The target is the ElaA protein from Schleiferiaceae.

Target sequence: MLMIKEVYRFSELSAAKLYEILRIRNEIFVVEQQSVYNDTDGHDLKALHYTYWQEGELIAYSRILPRYTVYPLASIGRVCVRKPHRGQGFGRTLFSESLEILESTFGKQPIKIQAQLYLKTFYESFGFRSITDAYDDCGILHVDMVKD

Starting minibinder sequence: SILKMAKELGMTKKELKKLIKEVRKEVKKLMEKGPLYDVDEEKAVKAQLKAVLKFMLKKKKKKKKKQ

The predicted pose of the binder on its target:
Amino acid sequence: MLMIKEVYRFSELSAAKLYEILRIRNEIFVVEQQSVYNDTDGHDLKALHYTYWQEGELIAYSRILPRYTVYPLASIGRVCVRKPHRGQGFGRTLFSESLEILESTFGKQPIKIQAQLYLKTFYESFGFRSITDAYDDCGILHVDMVKD
Amino acid sequence: SILKMAKELGMTKKELKKLIKEVRKEVKKLMEKGPLYDVDEEKAVKAQLKAVLKFMLKKKKKKKKKQ
């Protein structure tokens, strides 16, 4: 099956593609994780939107942010794979490629993420290290991490 | 570091083993409902367990200060 990988600036998104991006984020982070928060936090206009498409369906996504949006540092967030496609290595490939896209677009620089605690070792394998103790955020333990 | 925190809490080996089982159940639930499935279960359990033990130690130290 053919996988199509695309990076969009906000202005390059059609309404249909934007809808699918917001739909996957709502399904996974709000509905599936049963975590109530406003996922459309005002930063999507400045973001790069990295997407995996298979047979016209959005199956994986990440949001890549420049400096001075969520943090003083650049960041990657909303990293997700749609449930039927998990366990096939797409999460690791997606995040690795997101790091490359961030560097090629915004330059080599430190990156900060807010990581769910159970994923700490996943992010450590990319060179991230914890800079906080674990804390609760909307019912799920998190840790802040930085890659220099 | 897990064993050190358990000893400071006065936990028996049986109590620690029970806590590990409870944390593992929670981690499996997070992995099933999480955005990614590309994580080592044992490493995730260790991270969660360390956080739980640290919270328990904080509560113990807070009670001691109030007394």

All structures and outcomes described here are computed predictions, untested by experiment.

The first candidate carries D38→Q, in the loop between the binder's second and third helices, and the modelled interaction is essentially unchanged. D38 hydrogen-bonds to the backbone of target G91 and R92 and rests against F122. The neutral glutamine keeps only the F122 contact, while binder F55 picks up target A134. The starting design remains the current lead.

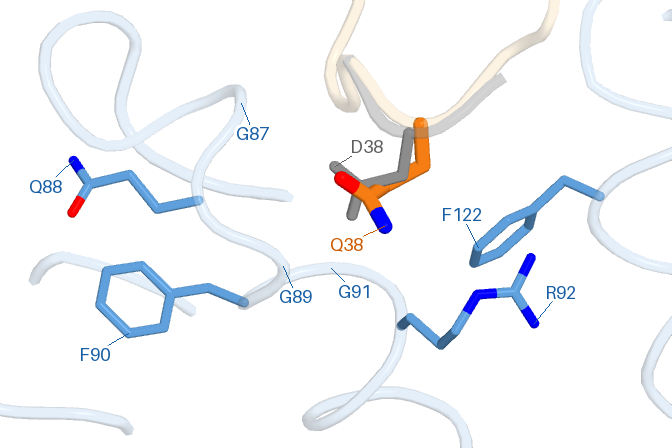
D38→Q beside target G91, R92 and F122, with the old side chain gray, the new one orange and target residues blue. In every panel, a dashed line is a polar contact in that particular model; the text counts only contacts that most of the models share.

With D38→E, the modelled interaction gets much stronger. Glutamate keeps the backbone hydrogen bonds and now also packs against target G91 and R92. These residues lie at the start of a helix, where free backbone NH groups welcome a negative charge. The extra methylene probably lets the carboxylate reach them while the loop settles more closely: binder P35 gains contacts with target Q116 and Y118, and the backbone of binder L36 bonds to Y118. This candidate becomes the current lead.

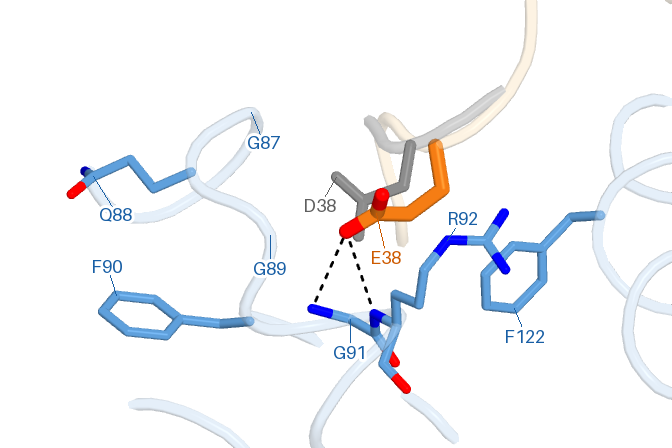
D38→E with target G87 through R92 and F122.

Next door in the loop, Y37→N comes out ahead in the prediction. The tyrosine lies against target G87, whereas asparagine only grazes R86 and G87. The backbone of binder E32 gains a hydrogen bond to target R86, although binder E38 loses its bond to R92. A smaller residue may let the loop sit more comfortably, but the contacts do not clearly explain the gain. N37 joins E38 in the current lead.

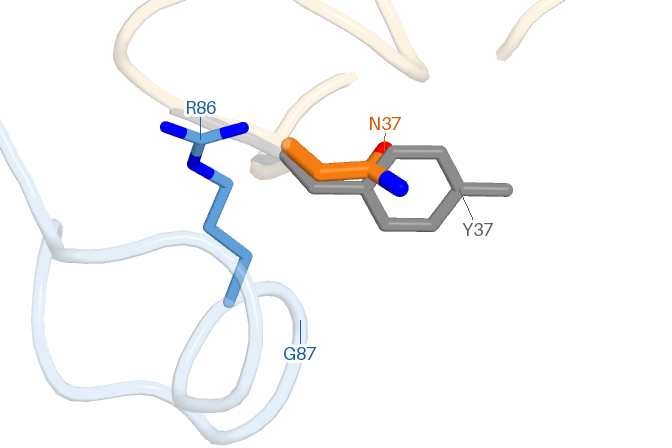
Y37→N near target R86 and G87.

The loop mutation P35→D makes the modelled interaction much weaker. Proline nests among target F29, C80, Q116 and Y118, with a backbone-to-backbone hydrogen bond to V81. Aspartate retains only C80, and neighbouring binder L36 loses its contacts with C80 and V81. A carboxylate is probably a poor match for this largely nonpolar site, and the loop also gives up the rigidity of the proline ring. P35 stays.

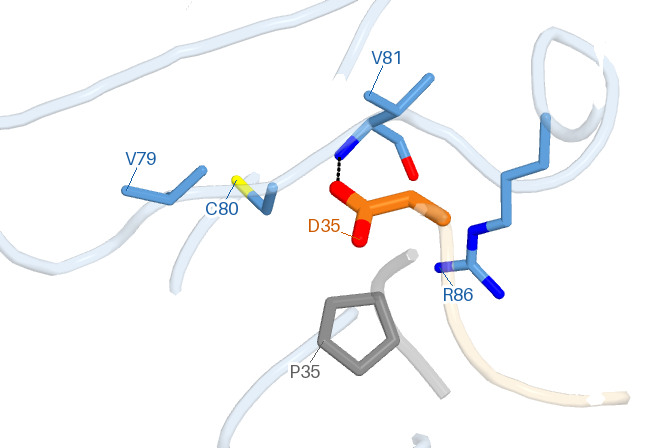
P35→D beside target V79, C80, V81 and R86, with the old binder laid onto the new pose.

In the binder's third helix, K43→E leaves the prediction about where it was. Either side chain leans on target T121, so charge seems to matter little at this contact. The current lead keeps its lysine.

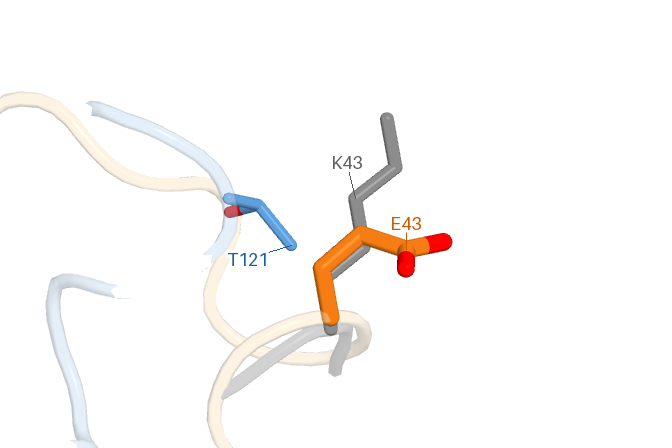
K43→E next to target T121.

A candidate with M31→W, in the second helix, falls far behind in the prediction. Methionine packs against target Y118, but tryptophan hardly reaches it. The loop's contacts shift too: binder N37 and E38 gain hydrogen bonds, while binder E32 loses its bond to target R86 and binder L36 leaves V79. The rigid indole apparently cannot follow the tyrosine's surface as a flexible methionine does, and the mutation is dropped.

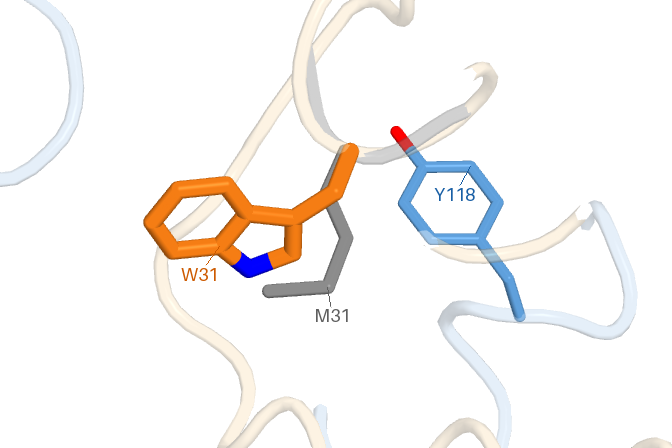
M31→W beside target Y118.

Back in the loop, L36→A sharply weakens the modelled interaction. Leucine fills a hydrophobic pocket lined by target V79, C80, V81, L119 and F122, and its backbone bonds to Y118. Alanine merely brushes V81 and R86, and binder P35 loses Q116 and Y118 as well. Leucine therefore looks like an anchor that also positions its neighbour, and it is retained.

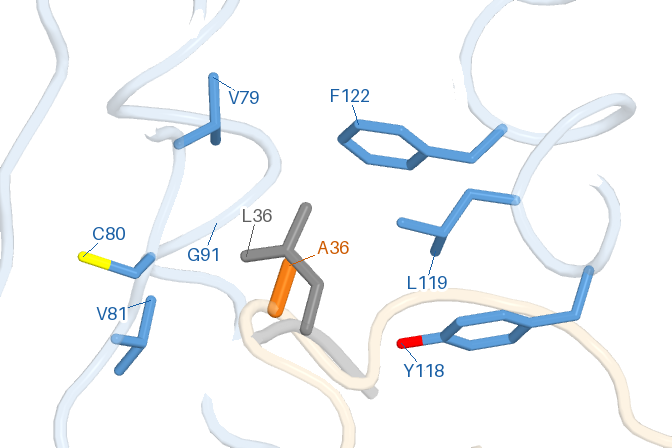
L36→A among target V79, C80, V81, Y118, L119 and F122.

The third-helix mutation A44→R comes out far behind in the prediction. Alanine sits against target Y118, and with arginine there is no reliable pose from which to read contacts. A plausible cause is that the helix lies too close to the target to admit a long, charged side chain. A44 stays.

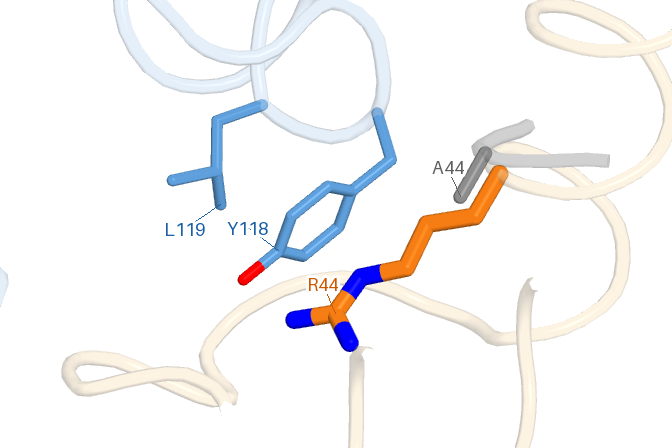
A44→R near target Y118 and L119.

When the loop takes G34→D, the modelled interaction becomes much weaker. Aspartate preserves glycine's backbone hydrogen bond to target R86 and adds packing and a hydrogen bond with Y118. However, binder P35 shifts away from target F29 and Q116 toward I28 and R86, and binder E32 loses its bond to R86. Glycine may allow a loop shape that a side chain disturbs, at a cost the new contacts cannot repay. The current lead is unchanged.

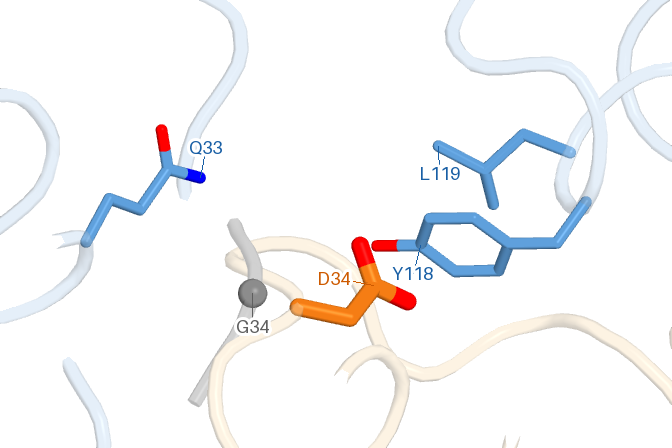
G34→D with target Q33, Y118 and L119.

Reversing a loop charge with K33→E makes the modelled interaction stronger. Both side chains touch target E32, so the direct contact does not explain the gain, though an acid may suit nearby target K83 and R86 better than lysine does. Binder P35 exchanges target Y118 for I28 and Q33, and binder N37 gains a hydrogen bond to the backbone of target G87. The current lead now carries E33, N37 and E38.

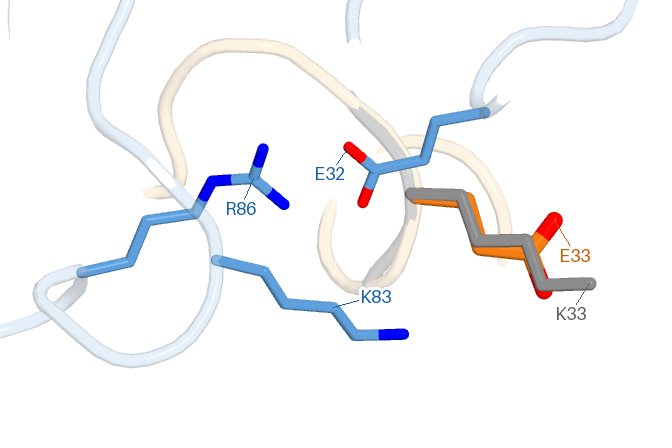
K33→E near target E32, K83 and R86.

Shortening that side chain with E33→D produces no appreciable change in the prediction. Aspartate trades the contact with target E32 for a salt bridge to K83. Either acid seems to serve, and E33 is kept.

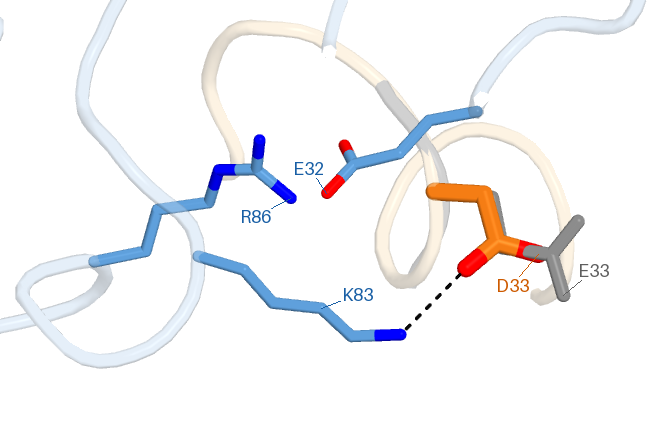
E33→D near target E32, K83 and R86.

The candidate with E38→Q lands far behind in the prediction. In the current lead, this loop glutamate hydrogen-bonds to the backbone of target F90, G91 and R92 and packs against G89, G91 and F122. Glutamine, nearly the same shape, still touches G91 and F122 but forms none of those bonds, and binder N37 loses its bond to G87. Since aspartate has the charge and glutamine the length, yet neither matches glutamate, the site appears to need both. E38 stays.

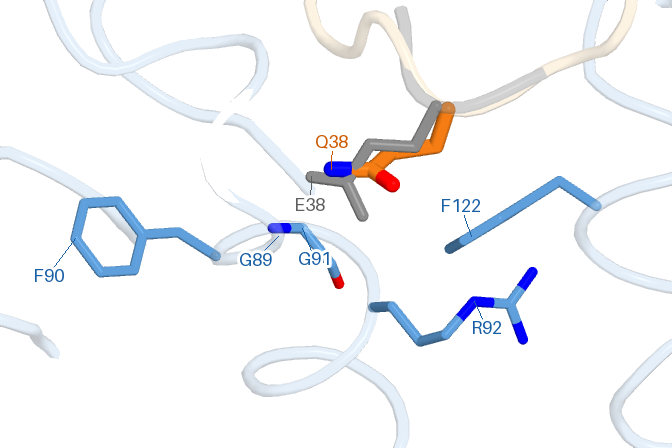
E38→Q with target G89, F90, G91, R92 and F122.

With E33→P, the modelled interaction gets far weaker. Glutamate lies against target E32, whereas the proline candidate has no dependable pose. Lysine and both acids are accommodated here, so proline's restriction of the loop backbone is a likelier cause than the lost charge alone. The mutation is discarded.

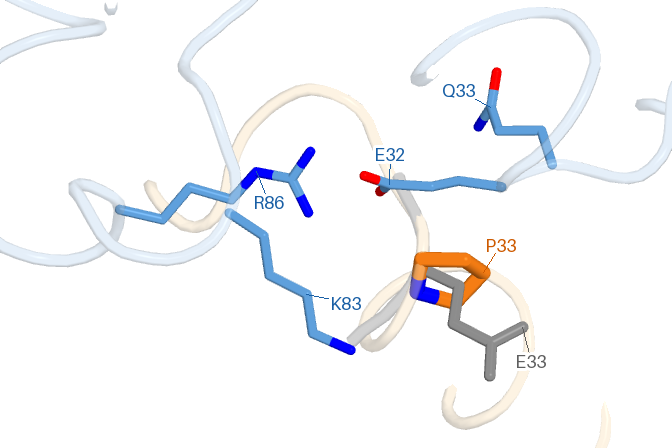
E33→P near target E32, Q33, K83 and R86.

A44→R, now applied to the current lead containing E33, again comes out far behind in the prediction. Where alanine packs the third helix against target Y118, arginine once more yields no trustworthy pose. This supports the idea of a tight space, and alanine is retained.

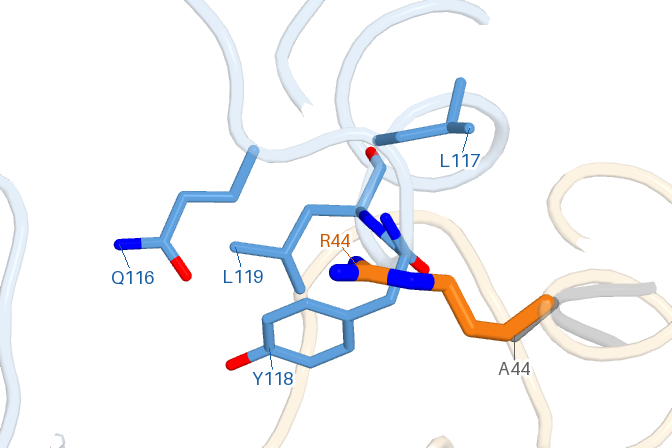
A44→R near target Q116 through L119, with the variant laid onto the earlier design's pose.

Placing P35→W in the loop greatly weakens the modelled interaction. Tryptophan abandons proline's contacts with target I28, F29, Q33 and Q116, along with the backbone bond to V81. It spreads instead over V79, C80, V81, G91, F95, L119, F122 and Y123, taking over much of the pocket of binder L36, which loses C80, V81 and its bond to Y118. Extensive hydrophobic contact seems little help when it displaces an anchor. As aspartate also fares poorly, proline's compact, rigid shape probably matters, and it stays.

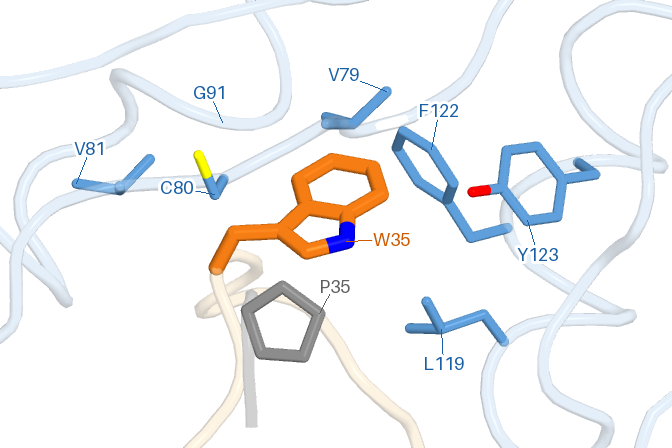
P35→W among target V79, C80, V81, G91, L119, F122 and Y123.

Repeating M31→W on the current lead again gives a much weaker modelled interaction. Tryptophan only skims target Y118, where methionine packs. Binder E38 loses its bond to target R92 and binder V39 loses L119, and a new salt bridge from binder K54 to target D133 evidently does not compensate. Methionine is kept.

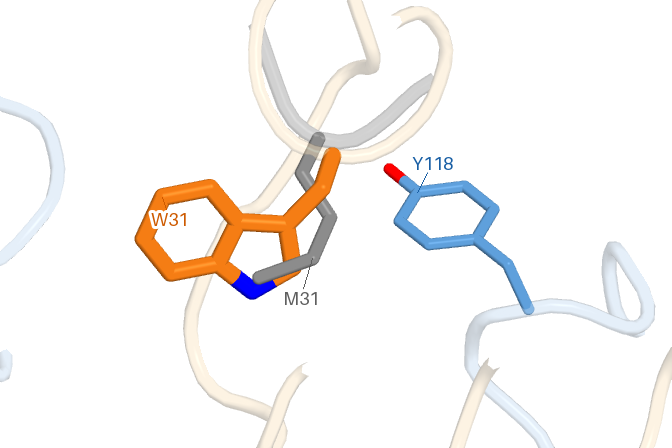
M31→W next to target Y118.

The best design combines D38→E, Y37→N and K33→E. It comes out far ahead of the start in the prediction, with a confidently modelled interface.

Final minibinder sequence: SILKMAKELGMTKKELKKLIKEVRKEVKKLMEEGPLNEVDEEKAVKAQLKAVLKFMLKKKKKKKKKQ

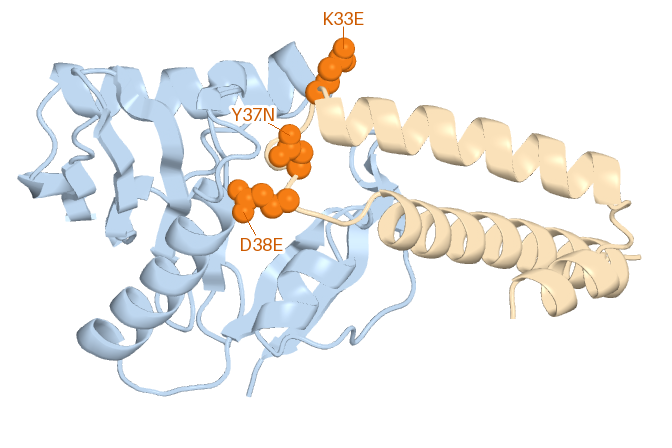
The whole final complex, with the target pale blue, the binder pale orange and side chains that differ from the start as orange spheres.

For this target, the predictions favor a binder whose loop carries the interface. Binder G34 and P35 appear to set its shape, L36 fills the hydrophobic pocket around target C80, V81, L119 and F122, and E38 brings the charge and reach to engage the backbone of target F90 through R92. Asparagine is preferred to tyrosine at binder position 37, and position 33, near target K83, favors an acid.

On the flanking helices, the predictions favor flexible M31 and small A44 against target Y118, while binder position 43 accepts either charge. They argue against bulky replacements at binder positions 31, 35 and 44, aspartate at 34 or 35, proline at 33, trimming L36 to alanine, and neutralizing E38. New contacts are not expected to be enough if they unseat the loop's existing ones.